# Shaping a nanobody against a RelE/ParE family toxin

A phenylalanine sits at the very end of this target's sequence, offering a flat, oily ring to an approaching binder. Nearby are strands bearing isoleucine and valine, along with several acidic side chains. The target is a type II toxin-antitoxin system RelE/ParE family toxin from Streptosporangiales, and the binder is a nanobody. Every structure and outcome here comes from computation, with nothing measured at the bench.

Target sequence: MSDEEAGLWPVVPSEIVSDTLADPKASPEVFSAVAALTVEICENPWLVGSDHLGEDPDWREIIIPKGYGIAEYRINRADHNVILTRIVLF

Starting nanobody: QVQLVESGGGLVQPGGSLRLSCAASRSIRSFSYLGWYRQAPGKERESVASHSRDETTEYADSVKGRFTISRDNAKNTVYLQMNSLKPEDTAVYYCTTFDRKEWSVSWGQGTQVTVSS

Here is the predicted structure of the unmutated complex.
Amino acid sequence: MSDEEAGLWPVVPSEIVSDTLADPKASPEVFSAVAALTVEICENPWLVGSDHLGEDPDWREIIIPKGYGIAEYRINRADHNVILTRIVLF
Amino acid sequence: QVQLVESGGGLVQPGGSLRLSCAASRSIRSFSYLGWYRQAPGKERESVASHSRDETTEYADSVKGRFTISRDNAKNTVYLQMNSLKPEDTAVYYCTTFDRKEWSVSWGQGTQVTVSS
């Protein structure tokens, strides 16, 4: 059974995002909010609350839950996954 | 870089009201995120209210029903109406914007709100 047949899109952080989340300045609350966001993306990457750049619906930005920041992600249809490309924390 | 200037803070008794303003140095029409944050003494900065370009608003649970965020695009100003103020609302309040082109966040200098009997 493929992830597509199960309706899930694995979310993979970029190296920059991984480094940001591994930094001790990223509180447990921030980590939890990002985790909640990845669950939502994993279930359906084309989230209603997300906004896309230009004409490409597969590049999205969205507010991290509770207003902790902004996340950018790319929906990778070829590999059936999502890359968290950038985050900025408030 | 956008410059943000908050005003409208002050000393108020519990149960009172204040309206905070955040004047931006350029059009706020294109920002995907406008927000109010606060930081109380000895605490981490927290989100209070936000307004996205699609007109969605979000509020911290502790202020729902008491605070209202709004915007006036013609005046390039974001507002926070704060009603039924409590001592625990005492904090420095900051407005913020997110500039997608620069991938950057801008903050105002903050305005003090003190709620005390």

Numbering runs sequentially along each chain, without an antibody numbering scheme.

In the starting model, the nanobody's Y33, F98, W103, V105 and W107 cover a hydrophobic patch that includes the target's I63, I70, V88 and terminal F90. The nanobody's R53 pairs with target D51, and its R100 with target D51 and E61. Each round alters the current lead, which is initially this design. Changes always refer to nanobody residues, and CDR1, CDR2 and CDR3 are its binding loops.

## Round 1: S32L, Y33D, F98P

Q: What happens with leucine and aspartate in CDR1 and proline in CDR3?

A: The variant is expected to be a much weaker binder, and it cannot be placed reliably on the target. In the lead, S32 hydrogen-bonds to target E61, Y33 rests against target I63, I70 and F90, and F98 covers target I70 and V88. Replacing aromatic rings with a charge and a backbone-constraining proline probably spoils that hydrophobic fit.

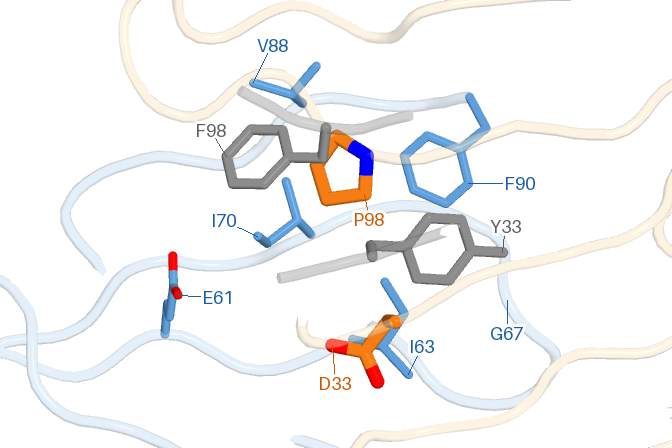
Y33D and F98P near target I63, I70, V88 and F90, with old side chains gray, new ones orange and target residues blue. In every panel, a dashed line is a polar contact in that particular model; the text follows the consensus of the predictions, so the two can differ.

## Round 2: S52G, F98H

Q: How do glycine in CDR2 and histidine in CDR3 fare?

A: A weaker binder is expected, again with no dependable pose. S52 only grazes target I63, whereas F98 lies on target I70 and V88. The more polar histidine may suit that oily surface poorly, although glycine could also loosen CDR2.

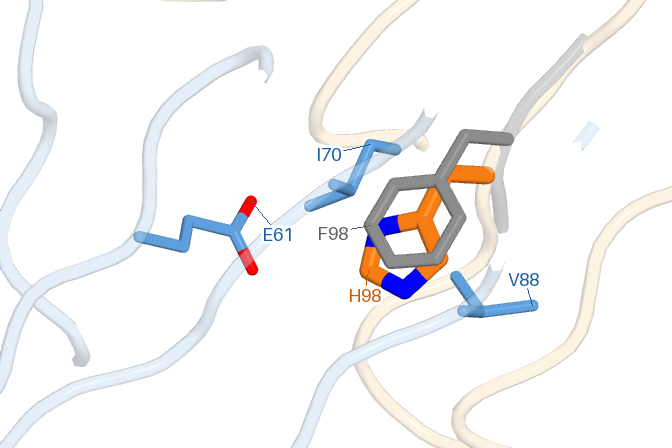
F98H beside target E61, I70 and V88.

## Round 3: S52R, D54S

Q: What does shifting CDR2 toward positive charge do?

A: This design is expected to be a stronger binder, and it becomes the current lead. Where serine only brushed target I63, R52 lies against it and hydrogen-bonds to the backbone of target G49. D54 had no lasting contact, but S54 hydrogen-bonds to target D51. Elsewhere, the nanobody's R53 lets go of D51, and its R100 gains a salt bridge to target E72 while nearing the like-charged target R86. Adding a long, positive side chain and removing an acid plausibly both suit this acidic region.

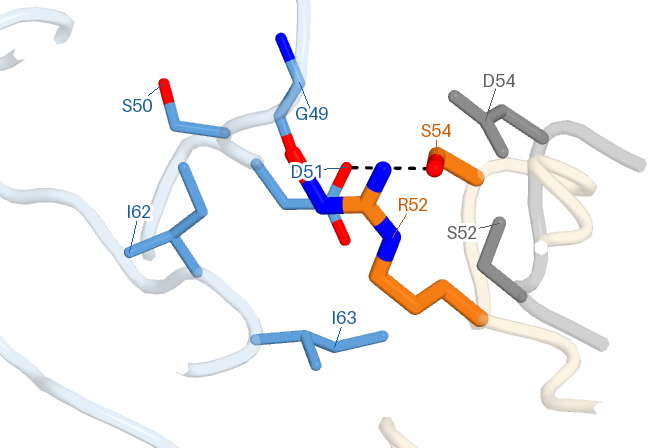
S52R and D54S near target G49, S50, D51 and I63.

## Round 4: E58N, F98Y, E102D

Q: What comes of adding a hydroxyl at 98 while replacing glutamates in CDR2 and CDR3?

A: The result is expected to be a stronger binder, so all three changes carry forward. Y98 keeps the ring's hold on target I70, V88 and F90 and adds a hydrogen bond to target E72. The nanobody's W103 also bonds to E72, and its R100 moves clear of target R86. N58 skims target I63 as before, and position 102 stays out of contact. Tyrosine seems suited to this border between oily and acidic surface, but the credit cannot be assigned to it alone.

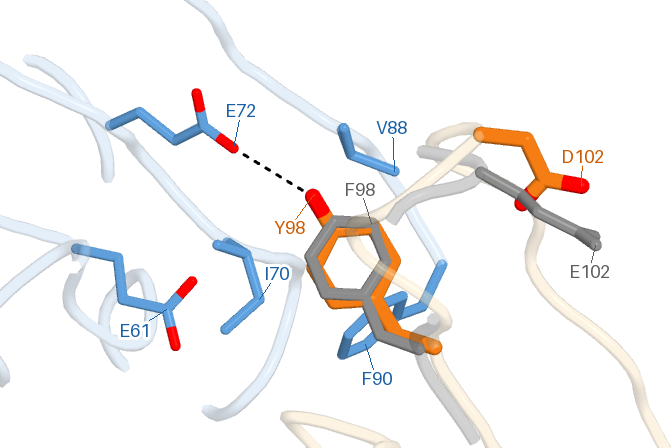
F98Y and E102D, shown with target I70, E72, V88 and F90.

## Round 5: S32K, W103K, V105W

Q: How does the design respond to lysines at 32 and 103 and tryptophan at 105?

A: It is expected to be a far weaker binder, and its position becomes uncertain. In the lead, S32 scarcely reaches target E61, W103 bonds to target E72 and covers R86 and V88, and V105 meets target F90. Lysine at 103 would trade a broad ring for a positive charge beside the target's arginine, while tryptophan may crowd F90.

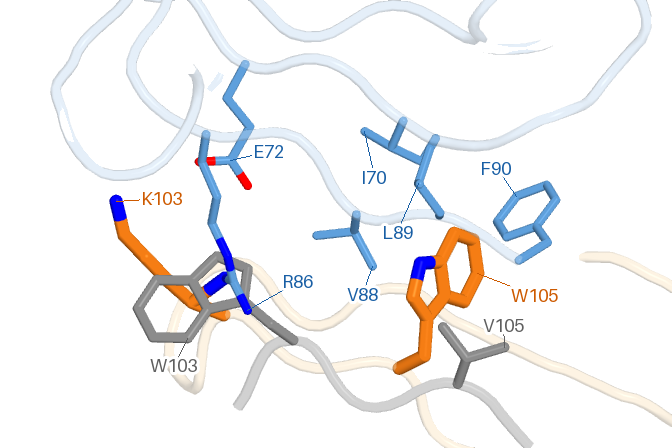
V105W and W103K near target E72, R86, V88 and F90.

## Round 6: R52F, S54A, R100M

Q: What if these polar positions in CDR2 and CDR3 turn hydrophobic?

A: Expect a much weaker binder, with no trustworthy placement. In the lead as now modelled, R52 forms salt bridges to target D51 and E61, S54 bonds to D51, and R100 pairs with target E72 while leaning on target L53. None of the replacements can supply those polar interactions, which probably leaves the target's acids without partners.

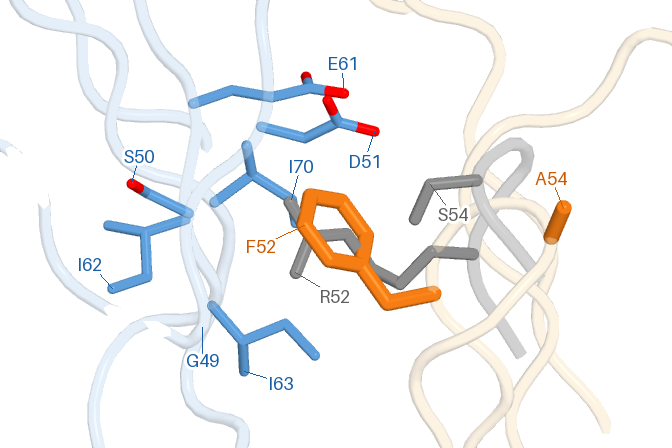
R52F and S54A beside target G49, D51, E61 and I63.

## Round 7: Y33F, R52A, W103F

Q: What follows from alanine at 52 and phenylalanines at 33 and 103?

A: The prediction is a weaker binder. F33 retains target I63 and I70 but loses F90, which the nanobody's Y37 picks up. A52 merely brushes target D51, giving up arginine's salt bridges and backbone bonding. F103 keeps target R86 but loses V88 and the bond to E72. Every changed position sheds contacts, so the cost may be shared.

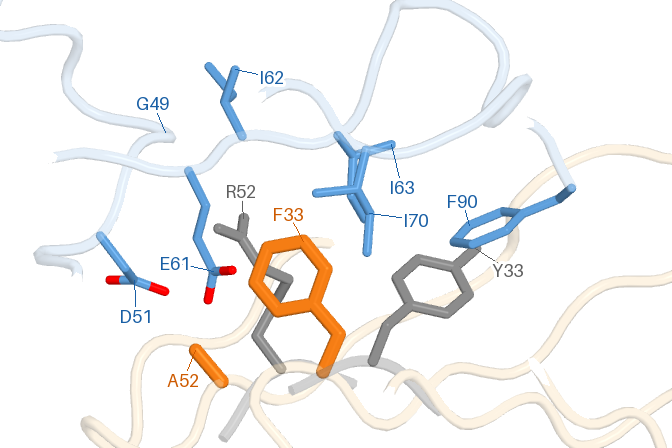
Y33F and R52A near target D51, E61, I63, I70 and F90.

## Round 8: R52K, Y98F, K101R

Q: How do these conservative swaps in CDR2 and CDR3 play out?

A: Together they are expected to make a weaker binder. K52 preserves contact with target G49, D51 and I63 but misses E61, which pairs with the nanobody's R100 instead. F98 keeps its hydrophobic contacts, yet neither it nor W103 hydrogen-bonds to target E72. Position 101 remains unengaged. Lysine may bridge neighboring acids less well than arginine's broad tip, though the missing hydroxyl could matter too.

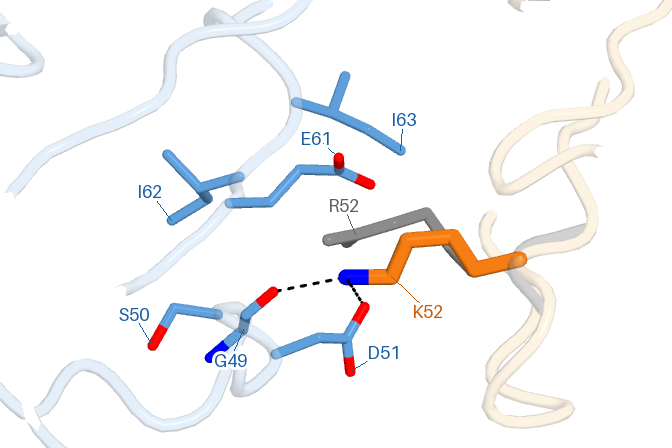
R52K with target G49, D51, E61 and I63.

## Round 9: S50V, R52G, Y98F

Q: What is the effect of valine and glycine in CDR2, with phenylalanine at 98?

A: This combination is expected to be a much weaker binder. V50 sits more fully against target I63 than serine did, but G52 loses all of arginine's contacts. F98 retains target I70 and V88 while losing F90 and the bond to E72. The extra packing apparently cannot offset these losses.

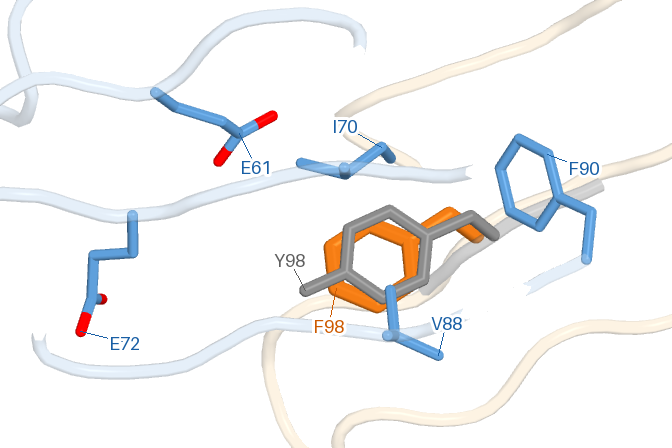
Y98F near target I70, E72, V88 and F90.

## Round 10: T56D, R100Y

Q: What do aspartate in CDR2 and tyrosine in CDR3 bring?

A: They are expected to yield a weaker binder. Y100 still rests on target L53 but cannot reproduce arginine's salt bridge to target E72. Position 56 has no lasting contact in either form. Both changes make the nanobody more negative, a likely handicap against this acidic site.

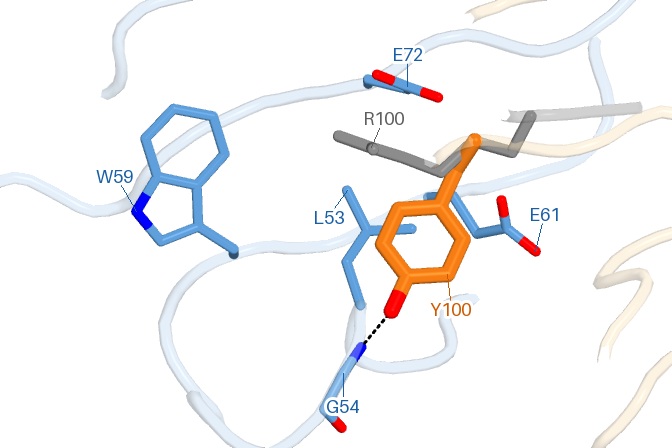
R100Y beside target L53, E61 and E72.

## Round 11: S30I, S32E, Y98F

Q: How do isoleucine and glutamate in CDR1 combine with phenylalanine at 98?

A: A far weaker binder is expected, and no convincing pose emerges. S30 is out of contact in the lead, but S32 lies just within reach of target E61, so glutamate there may be repelled. F98 also lacks the hydroxyl that bonds to target E72.

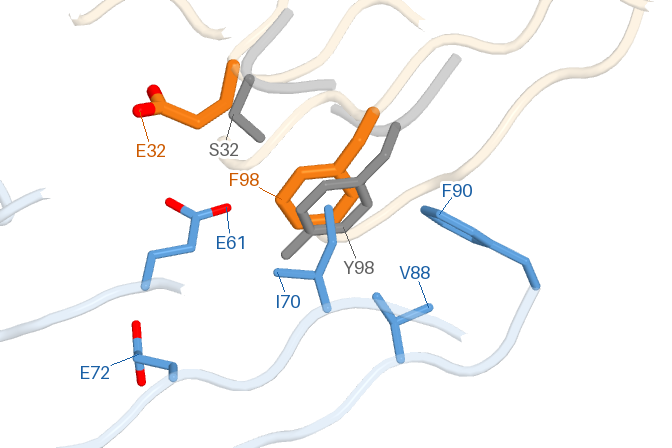
Y98F and S32E near target E61, I70, E72 and V88.

## Round 12: S32T, T56S

Q: What happens when serine and threonine trade places across CDR1 and CDR2?

A: Predicted binding is about the same, so the lead stands. T32 grazes target E61 just as serine did, and position 56 stays unengaged. The nanobody's W103 loses its hydrogen bond to target E72, suggesting that this bond is dispensable.

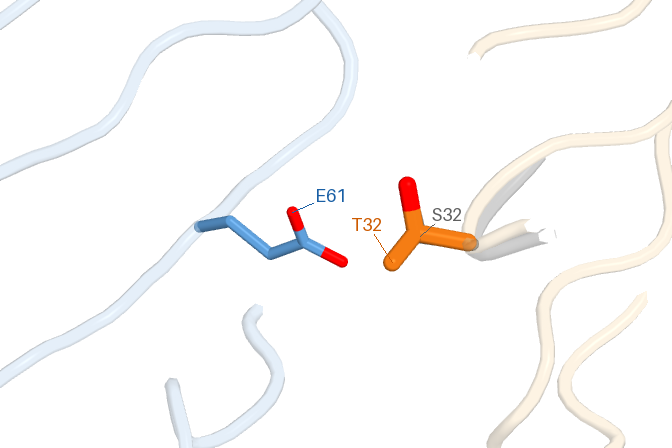
S32T next to target E61.

## Round 13: S54N, E55G, Y98F

Q: How do asparagine and glycine in CDR2 fare alongside phenylalanine at 98?

A: The variant is expected to be a weaker binder. N54 only skims target S50 and D51, losing serine's hydrogen bond, and the nanobody's R52 loses its salt bridge to D51. Position 55 has no steady contact either way. F98 keeps its packing but drops the bond to target E72. The loosened grip on D51 is a plausible cause, though not an isolated one.

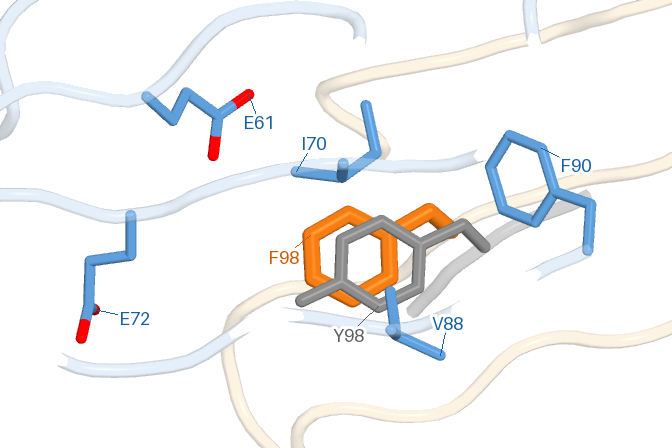
Y98F with target E61, I70, E72, V88 and F90.

## Round 14: R53S, T56S, W103Y

Q: What results from serines at 53 and 56 and tyrosine at 103?

A: The design is expected to be a stronger binder and takes over as the current lead. Y103 covers target R86 and V88 as tryptophan did, without bonding to target E72. The nanobody's Y98 also loses its E72 bond, while its R100 gains a salt bridge to target E61. Positions 53 and 56 make no lasting contact before or after. The contacts do not clearly explain the gain, since that bridge also appears in variants predicted to be weaker.

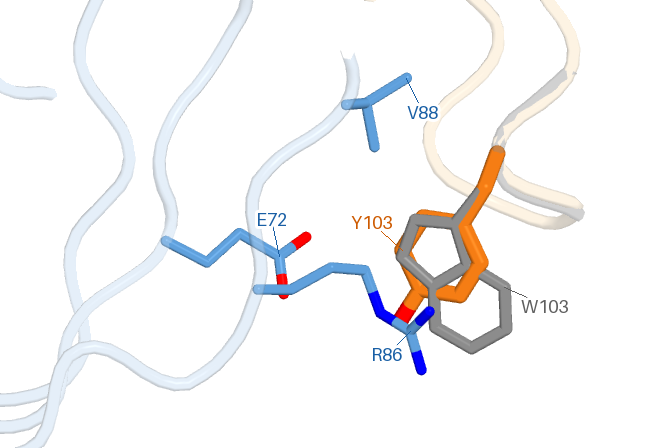
W103Y beside target E72, R86 and V88.

## Round 15: I28V, E55G, K101R

Q: What does one change in each CDR do?

A: The expected binding strength is essentially unchanged, and the lead is kept. None of these positions holds steady contact with the target, before or after, which probably explains their tolerance.

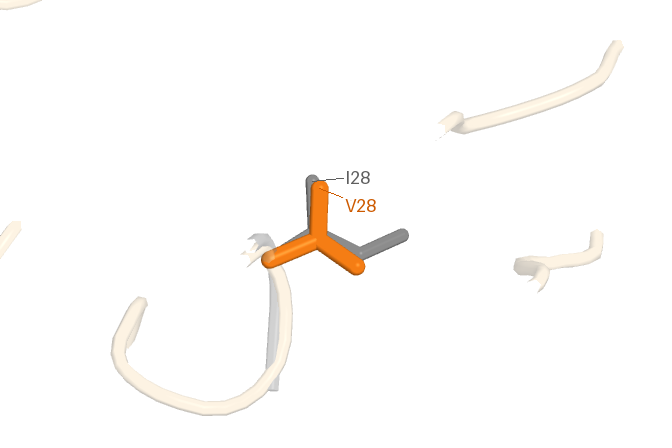
I28V, with no target residue close enough to draw.

## Round 16: Y33R, S50R, Y98G

Q: What about arginines at 33 and 50, with glycine at 98?

A: This is expected to be a much weaker binder, and it has no reliable pose. In the lead, Y33 covers target I63 and F90, the nanobody's S50 brushes I63, and Y98 spans target I70, V88 and F90. The changes likely strip away aromatic cover and press bulky charges against oily surface.

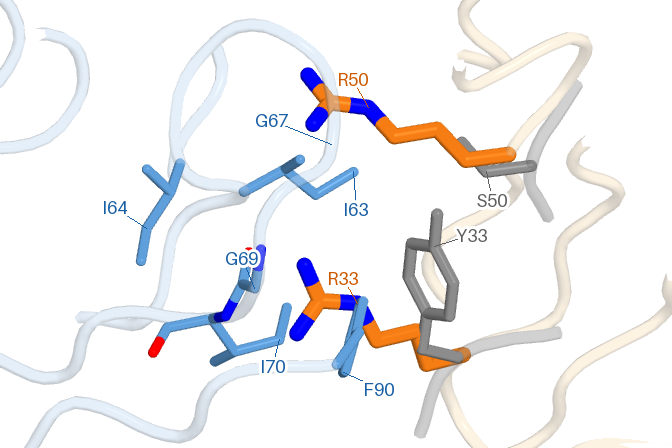
Y33R and S50R, laid onto the earlier design's pose, near target I63, I70 and F90.

## Round 17: R29S, L34V, K101R

Q: How do smaller CDR1 side chains and arginine at 101 affect things?

A: The variant is expected to bind about as well as the lead, which stays in place. Old and new residues alike lack lasting contact with the target.

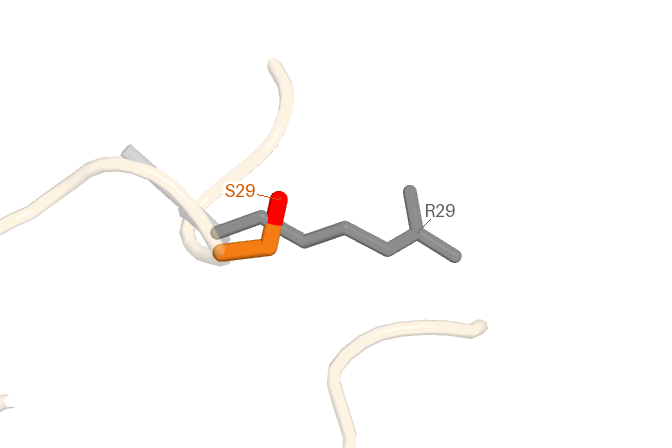
R29S, with no target residue near enough to show.

## The resulting design

The best design overall comes from round 14 and carries S52R, R53S, D54S, T56S, E58N, F98Y, E102D and W103Y. It is expected to be a much stronger binder than the starting nanobody, although its modelled interface is only moderately certain.

Final nanobody: QVQLVESGGGLVQPGGSLRLSCAASRSIRSFSYLGWYRQAPGKERESVASHRSSESTNYADSVKGRFTISRDNAKNTVYLQMNSLKPEDTAVYYCTTYDRKDYSVSWGQGTQVTVSS

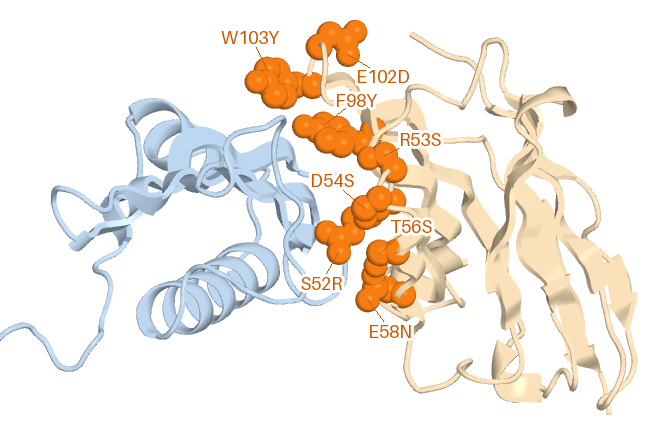
The whole final complex, with the target pale blue, the nanobody pale orange and side chains that differ from the start as orange spheres.

## What this target wants

The predictions favor aromatic cover over the target's hydrophobic patch. The nanobody's Y33 meets target I63 and F90, its Y98 spans target I70, V88 and F90, and its Y103 lies on target R86 and V88. Nanobody V105 and W107 complete the packing around F90, while framework Y37 bonds to the backbone of target G67. Every variant with phenylalanine in place of Y98 is predicted to be weaker, but each has other changes, and the final design manages without that hydroxyl's bond to target E72.

Along the acidic edge, the predictions favor arginine at nanobody positions 52 and 100 and a small hydrogen-bonding serine at 54. R52 engages target G49, D51 and I63, S54 also bonds to D51, and R100 rests on target L53 while pairing with E61.

They disfavor variants that replace the central rings with charged or tiny residues, remove those arginines, or put an acid near target E61. Modest swaps at noncontacting nanobody positions such as 28, 29, 55 and 101 make little predicted difference. Because the changes come in groups, these preferences remain inferences from the pattern across rounds.